A nanobody against the NADH dehydrogenase 30 kDa subunit

The surface covered by this nanobody combined an acidic loop with a neighbouring hydrophobic patch on the target's strands. The target was the NADH dehydrogenase (ubiquinone) 30 kDa subunit from Desulfurobacteriaceae. Binding was never measured, and all structures and outcomes here are computed predictions.

Target sequence: MLEDIKERIQEEFGFKTEPYDTNILLVHGEKEKIKDFLKFLKHSGFNYPHTISVVDYTPKGEGFQINYIIENIEEKKFVIVRVNLLEDELFIPSVCDVFPALQPHEREAWEMFGIEFVGNPRLEVMLLPEWAKGTFPLRKSYDFEKHRKEKK

Starting nanobody sequence: ELQLVESGGGLVQAGGSLTVSCAASGSPFRRYRMGWSRQAPGKERELVAEIDPFGTTNYADTVKGRFTISRDNAKNTLYLQMNSLKPEDTAMYYCAAKRLRTRYLPPAHYWGQGTQVTVSG

Computed backbone of the complex, before any changes:
């Protein structure tokens, strides 16, 4: 039941929780702990990842909100794990080693919002060059090796 | 702009241990993927180890099990603990940083000036 996991979430992670709907628990997570928390959810029976949803609150100076939607299929219960990202730290650990099925969703969030999922090796092979996408400049400043010497 | 200064290099006997450090300043350290590269005379620069702000590491096969990369985000310092050193580890060791995504700044890479590690024997 959601009430049982709610107590464990608060005790083990210190994350704030609230009911979102009858069968849905909202968890206010932290980006530094997201991978460990999703492992905890997986081992607790929440083993079906649905999607990553992103809300852009930057017009209000509130950054981005990332929501991971994970189901316990056997009990038909859901957890929404919500993480807020600051505009100047628009990166979060990839969780594809916990839930491989989330890899396309991480790619979509990167393409649409410029959120970097750190440690996602598939993202680099599946995407257009970074300098051609998002809000990145088209100059070659981030390819520092080309300015110093020929790259390997 | 991030500035990186390595220290801790020196002469060490084969089989010995050494820790090199990299002090970062001028930008928030937590915003960078950090790493160590090395370059031996006449050789191409190679990545030795890297670590993201969340503690996830990756190592070159030639140093796995012998070298440990770590970072202290509060002290803006990167470390490389090198154990079981071999003469083949002799190189200039460079601290490197890649800026992670921010909305307003372009991607950027930074390198330090390096610290020499020499393994005799």
């Amino acid at each position: 039941m959601l009430e049982d996991i709610k107590e464990r979430i608060q005790e083990e992670f210190g994350f704030k929780t609230e009911p979102y709907d009858t069968n849905i628990l909202l968890v206010h997570g932290e980006k530094e702990k997201i991978k460990d928390f999703l492992k905890f959810l997986k081992h607790s029976g929440f083993n079906y990842p649905h999607t990553i949803s992103v809300v852009d609150y930057t017009p209000k100076g509130e950054g981005f909100q990332i929501n991971y939607i994970i189901e316990n299929i056997e009990e038909k219960k859901f957890v929404i794990v919500r993480v807020n990202l600051l505009e100047d730290e628009l990166f979060i650990p990839s969780v594809c080693d916990v839930f491989p099925a989330l890899q396309p969703h991480e790619r979509e969030a990167w393409e649409m919002f410029g959120i970097e999922f750190v440690g996602n090796p598939r993202l680099e092979v599946m995407l257009l060059p970074e300098w051609a996408k998002g809000t990145f400049p088209l100059r070659k400043s981030y390819d520092f090796e080309k300015h110093r010497k020929e790259k390997k | 702009e991030l500035q990186l200064v390595e220290s801790g290099g020196g002469l060490v006997q084969a089989g010995g241990s050494l820790t090199v450090s990299c002090a970062a300043s001028g930008s928030p350290f937590r915003r960078y993927r950090m790493g160590w590269s090395r370059q031996a005379p006449g050789k191409e620069r190679e990545l030795v180890a890297e670590i993201d702000p969340f503690g996830t590491t990756n190592y070159a096969d030639t140093v796995k099990g012998r070298f440990t990369i770590s970072r202290d985000n509060a002290k803006n310092t990167l470390y490389l603990q090198m154990n079981s050193l071999k003469p083949e580890d002799t190189a200039m060791y460079y601290c490197a940083a890649k800026r992670l995504r921010t909305r307003y700044l372009p991607p950027a890479h930074y390198w330090g000036q390096g610290t020499q590690v020499t393994v005799s024997g």

Numbering is sequential along each chain and follows no antibody scheme. At the start, the binder's Arg30 and Arg31 in CDR1 and residues 102 to 104 in CDR3 met the target's acidic Glu87, Asp88 and Glu89. The binder's Phe54 in CDR2 and Leu100 in CDR3 lay against target Phe91 and Val118. Each mutant was made from, and compared with, the best design so far, called the working design.

Swapping Arg103 to Ile and Tyr104 to Trp, both in CDR3, was predicted to be damaging. Ile103 kept a backbone hydrogen bond with target Glu87 but lost the arginine's salt bridges to Asp56 and Glu87. Trp104 touched Glu87 without the tyrosine's hydrogen bond, and the binder shifted. Losing polar partners for these acids was a likely cost, though neither swap was tested alone.

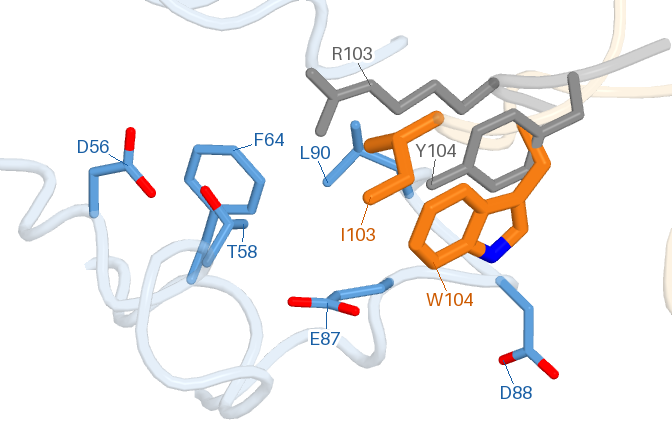
Arg103 to Ile and Tyr104 to Trp, with old side chains gray, new ones orange and target residues, including Asp56, Phe64 and Glu87, blue. Each close-up shows one of several predicted models, with close polar atoms joined by dashes; a bond that most other predictions lack is treated as absent in the text.

The mutant combining Arg31 to His in CDR1 with Arg101 to Asp in CDR3 was expected to be a far weaker binder. Arg31 had formed salt bridges with target Asp88 and Glu89, while Arg101 had hydrogen-bonded with Leu90, Gly114 and Glu116. The mutant could not be placed reliably. Removing positive charge and adding a carboxylate probably suited this acidic surface poorly.

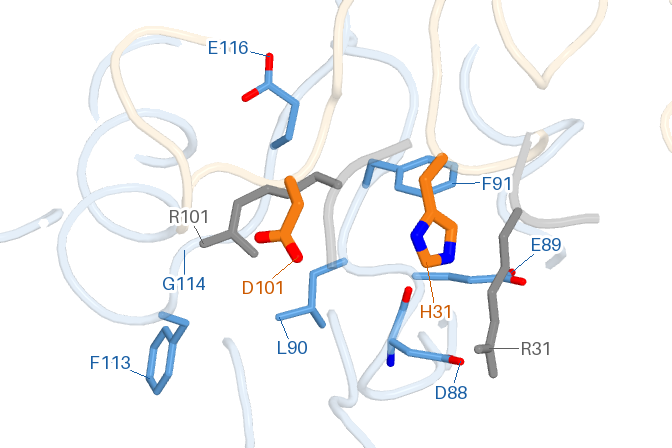
Arg101 to Asp and Arg31 to His, near target Asp88, Glu89, Leu90 and Glu116.

Changing Asp52 to Val in CDR2 along with His109 to Met in CDR3 was predicted to be severely damaging. Asp52 had rested against target Val118, and His109 against Tyr142. No dependable arrangement of the complex emerged, and those modest contacts did not explain so large an effect.

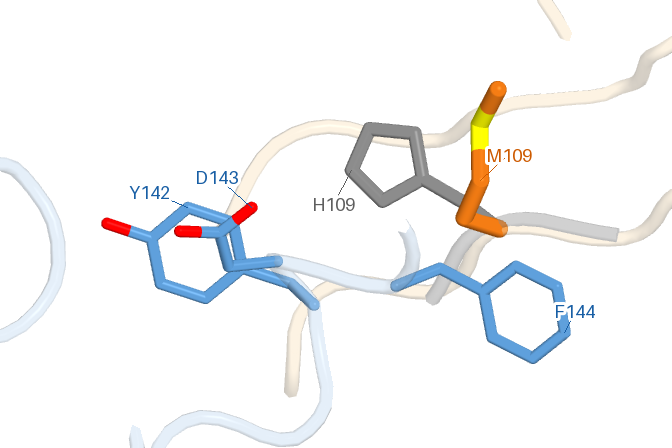
His109 to Met, laid onto the earlier pose beside target Tyr142, Asp143 and Phe144.

The CDR3 swap Thr102 to Asn was predicted to be highly damaging. Threonine had touched target Asp88, but the mutant's placement was too uncertain to assign new contacts. That contact alone gave no clear reason for the loss.

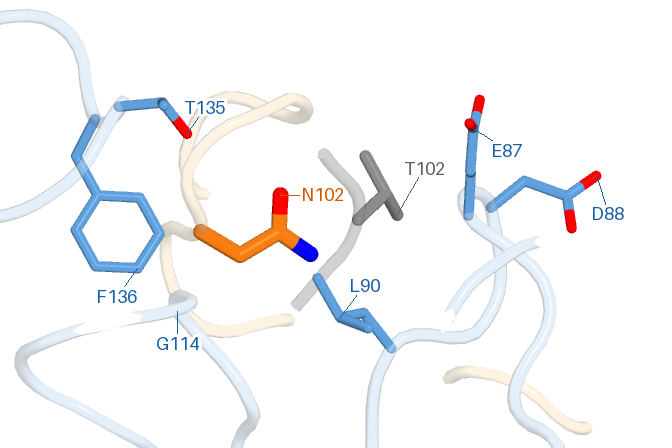
Thr102 to Asn, overlaid on the earlier pose near target Glu87, Asp88 and Leu90.

With Arg33 to Ile in CDR1, the nanobody was expected to be a weaker binder. Arginine had only grazed target Glu116, Val118 and Gly119. Isoleucine reached Leu127, but the pose moved and CDR3 lost contacts, including the salt bridge from Arg103 to target Asp56. The cost seemed to arise away from the swap itself.

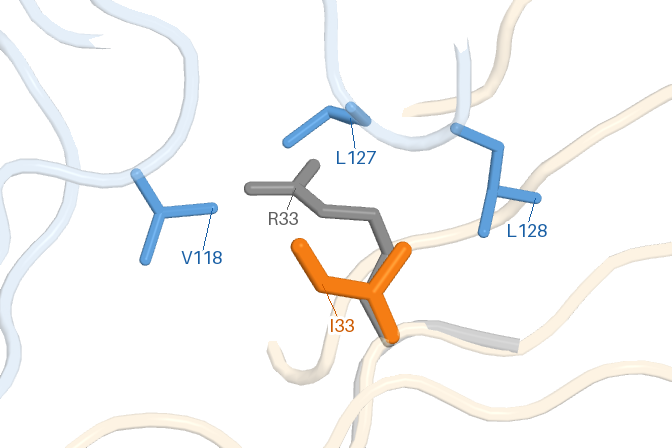
Arg33 to Ile near target Val118, Leu127 and Leu128, with the old binder laid onto the new pose.

In CDR2, Phe54 to Val was predicted to be severely damaging. The ring had nestled among target Lys31, Glu32, Phe91, Ile92, Pro93 and Val118, and without it no convincing complex formed. Valine is also hydrophobic, but was probably too small to fill this site.

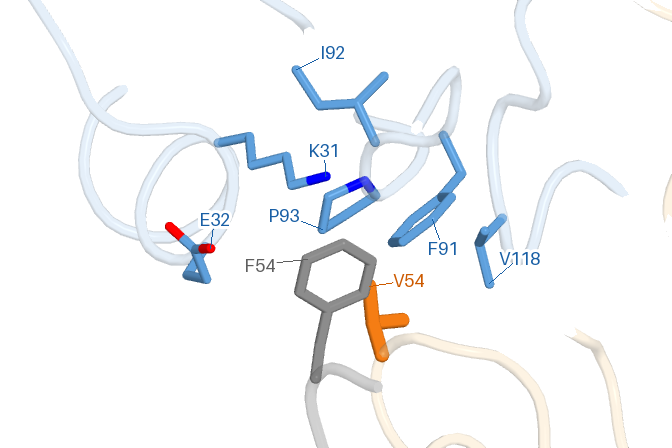
Phe54 to Val among target Lys31, Glu32, Phe91, Ile92, Pro93 and Val118.

Swapping Phe54 to Arg gave a mutant expected to be a much weaker binder. It too lacked a trustworthy pose. Arginine is long, but charged and flexible, so these two mutants together suggested that the site around target Phe91 and Pro93 needed both bulk and nonpolar character.

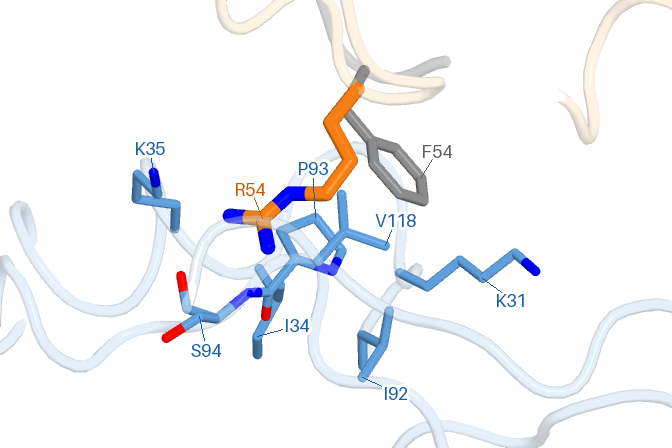
Phe54 to Arg, laid onto the earlier pose near target Lys31, Ile92, Pro93 and Val118.

In CDR3, Lys98 to Arg was predicted to be advantageous. Lysine had made no lasting target contact, whereas arginine formed a salt bridge with Glu116 and lay against Leu128 and Trp131. The pose shifted, adding a hydrogen bond from binder Glu50 to target Trp131 and contact between binder Arg101 and target Trp110. Since the charge was unchanged, arginine's reach and broad, flat tip probably made the difference. This became the working design.

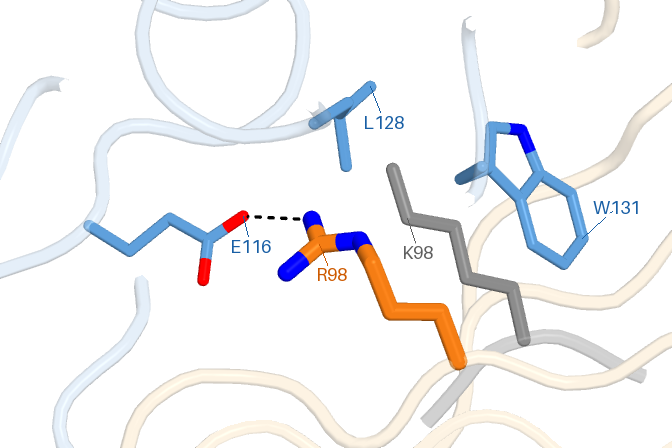
Lys98 to Arg with target Glu116, Leu128 and Trp131.

On this background, Thr102 to Asn was predicted to be advantageous. Asparagine kept the contact with target Asp88 and added a hydrogen bond to its backbone, although some contacts with Leu128 and Trp131 disappeared, including the new Glu50 bond. The swap was carried forward. Only Arg98 distinguished this mutant from the earlier Asn102 mutant, so the swap's value depended on its context, perhaps on the shifted pose.

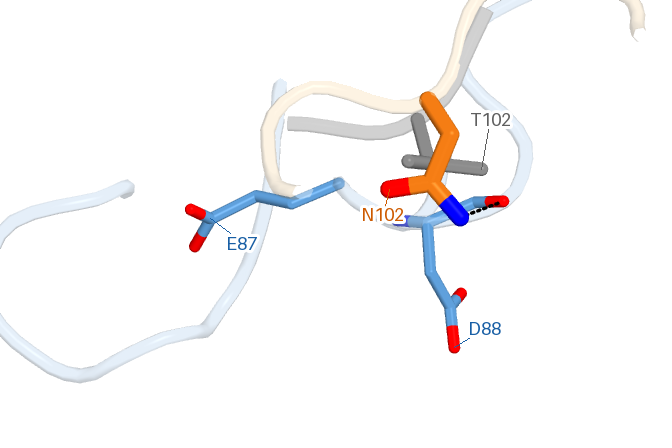
Thr102 to Asn beside target Glu87 and Asp88.

The mutant carrying Leu100 to Ala in CDR3 was expected to be a far weaker binder. Leucine had covered target Phe91 and Val118, and the alanine version found no reliable position. A methyl group was presumably too short to bury that hydrophobic patch.

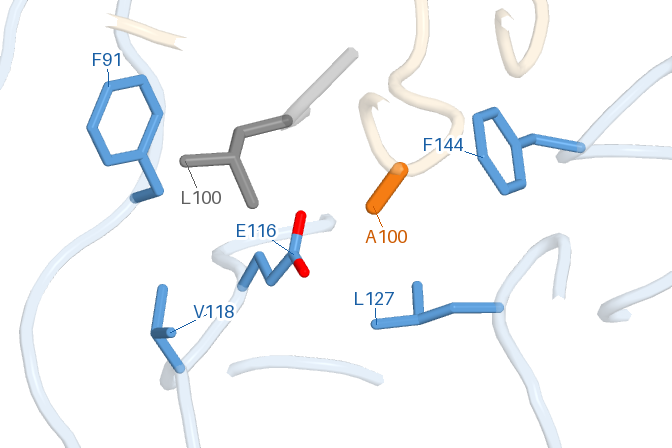
Leu100 to Ala, overlaid on the earlier pose near target Phe91, Glu116 and Val118.

Pairing Phe29 to Leu in CDR1 with Tyr104 to Asn in CDR3 gave a mutant expected to be a stronger binder. Position 29 had no consistent target contact before or after. Tyr104 had engaged only target Glu87, while Asn104 hydrogen-bonded to both Glu87 and Asp88. Elsewhere, binder Arg98 gained contact with target Pro129, Arg103 with Phe64, and His109 with the Glu130 backbone, while Arg31 lost its bridge to Asp88. Both swaps entered the working design, though this mutant alone could not separate their effects.

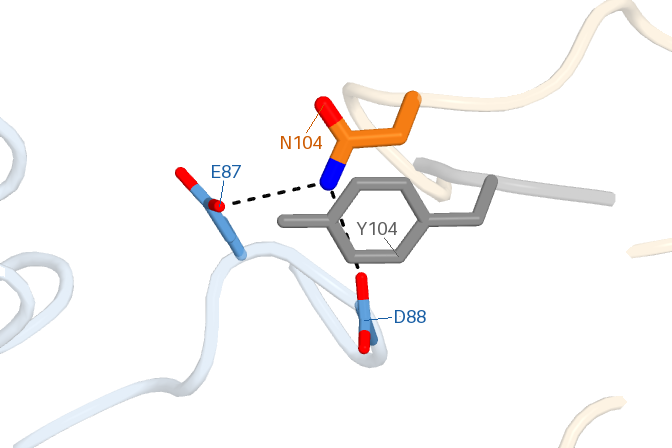
Tyr104 to Asn beside target Glu87 and Asp88.

The CDR2 swap Thr56 to Val was predicted to be tolerated, with essentially no change. Neither side chain steadily touched the target, which may explain the indifference, although contacts with target Pro129 and Glu130 slipped elsewhere. The working design kept threonine.

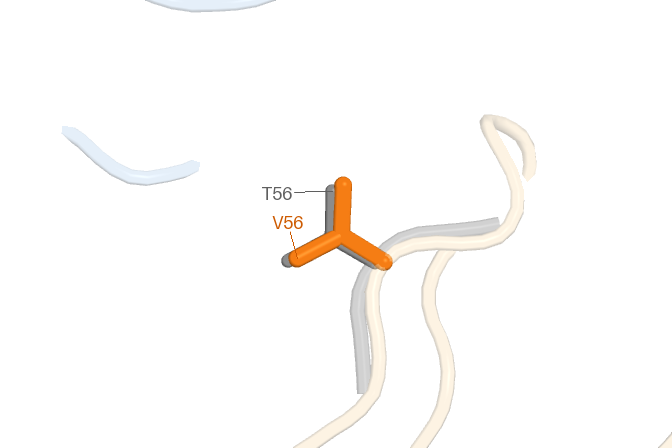
Thr56 to Val, with no target residue close enough to be drawn.

Changing His109 to Tyr in CDR3 was predicted to be neutral. Histidine had touched target Pro129 and Glu130, hydrogen-bonding to the latter's backbone. Tyrosine instead met Leu128, Trp131 and Pro137 and made a backbone hydrogen bond with Lys140. Target Phe136 gained binder contacts, while binder Trp111 parted from target Trp131. One set of interactions apparently replaced another of similar worth, and His109 stayed.

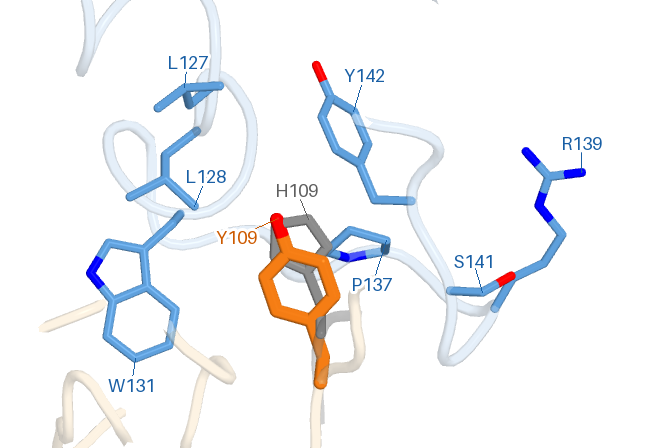
His109 to Tyr with target Leu128, Trp131 and Pro137.

Together, Pro53 to Arg in CDR2 and Pro107 to Ser in CDR3 were predicted to be highly damaging. Arg53 kept proline's contact with target Phe91 and added a salt bridge to Glu116, while Ser107 lost a faint contact with Phe144. The binder moved, however, and its Arg98 lost Glu116 while Leu100 left Phe91. The arginines may have competed for one acid, or removing rigid prolines may have loosened the loops.

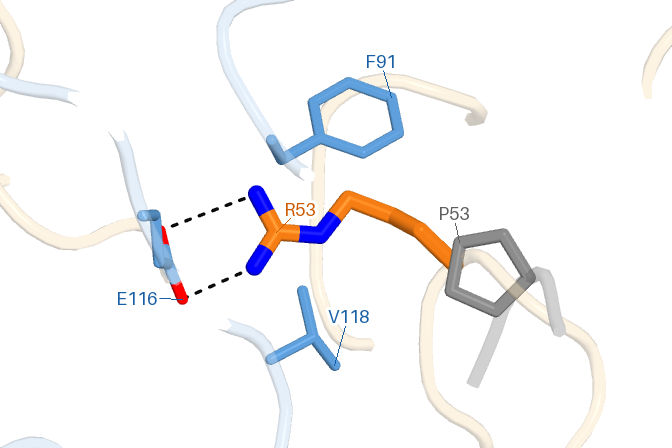
Pro53 to Arg with target Phe91, Glu116 and Val118.

With Asn102 to Val in CDR3, the nanobody was expected to be a weaker binder. Valine still touched target Asp88, but its nonpolar side chain could not hydrogen-bond to that residue's backbone, a plausible reason for the decline. Binder His109 also lost its bond to target Glu130, although Leu100 gained contact with Val118.

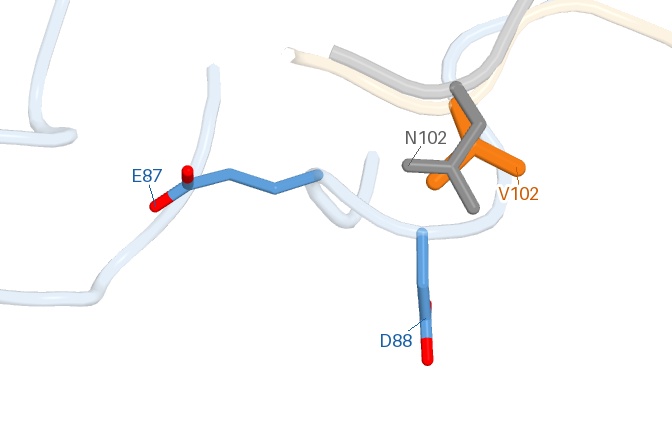
Asn102 to Val beside target Glu87 and Asp88.

Reverting Asn104 to Tyr was predicted to be damaging. Tyrosine lay against target Glu87 and hydrogen-bonded to it, but the bond to Asp88 was gone. Because the binder's Leu29 remained, this mutant isolated position 104 and showed that asparagine helped in its own right, probably because its compact amide could serve both acids.

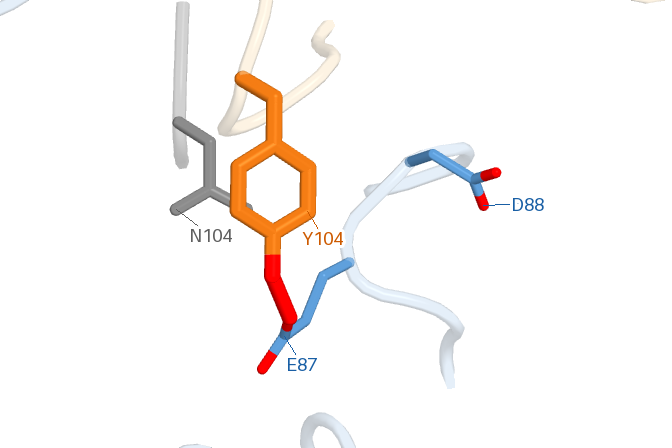
Asn104 to Tyr beside target Glu87 and Asp88.

Returning Asn102 to Thr gave a mutant expected to be a weaker binder. Threonine still touched target Asp88, but its hydrogen bond went to the backbone of Glu87 instead. Binder Arg103 regained its bridge to target Asp56, and His109 lost hold of Glu130. Taken with the valine mutant, this suggested that the bond to the Asp88 backbone mattered in this background.

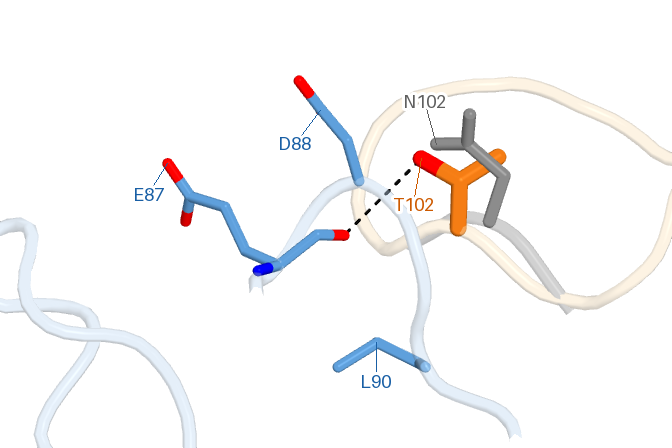
Asn102 to Thr with target Glu87, Asp88 and Leu90.

In CDR2, Asp52 to Glu was predicted to be damaging. Both side chains touched target Val118, but the longer one brought its negative charge close to Glu124. The pose shifted, and contacts with target Pro129, Glu130 and Trp131 were lost. Repulsion between the acids was a likely cause, and Asp52 stayed.

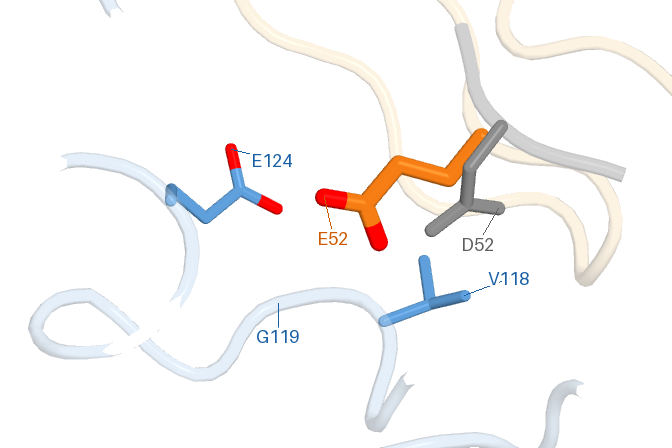
Asp52 to Glu with target Val118, Gly119 and Glu124.

The best design overall carried Phe29 to Leu, Lys98 to Arg, Thr102 to Asn and Tyr104 to Asn. It was expected to be a far stronger binder than the starting nanobody, and its interface was modelled with confidence.

Final nanobody sequence: ELQLVESGGGLVQAGGSLTVSCAASGSPLRRYRMGWSRQAPGKERELVAEIDPFGTTNYADTVKGRFTISRDNAKNTLYLQMNSLKPEDTAMYYCAARRLRNRNLPPAHYWGQGTQVTVSG

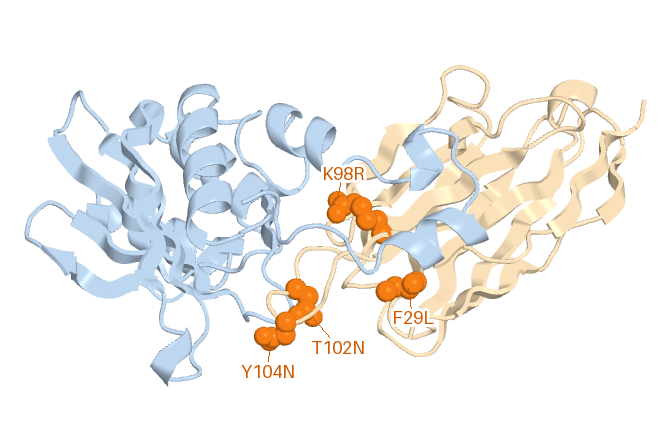
The whole final complex, with the target pale blue, the binder pale orange and the side chains that differ from the start as orange spheres.

Against this target, the predictions favored large nonpolar side chains over the patch around Phe91, supplied by the binder's Phe54 and Leu100. Around it they favored arginines facing acids: in the final model, binder Arg30 and Arg31 paired with target Glu89, Arg33 with Glu124, Arg98 with Glu116 and Arg103 with Glu87, while Arg101 held the backbone at Leu90 and Gly114. With Arg98 present, they preferred asparagine at binder positions 102 and 104, hydrogen-bonding to the acidic loop. Binder positions 56 and 109 showed some room for variation.

The predictions argued against shrinking the binder's Phe54 or Leu100, putting a charge at 54, or extending Asp52 toward target Glu124. Mutants that gave up interface arginines, or Pro53 and Pro107 together, also fared poorly. What they favored overall was a well-filled hydrophobic centre, bordered by positive charges and hydrogen-bond donors able to reach the target's acids.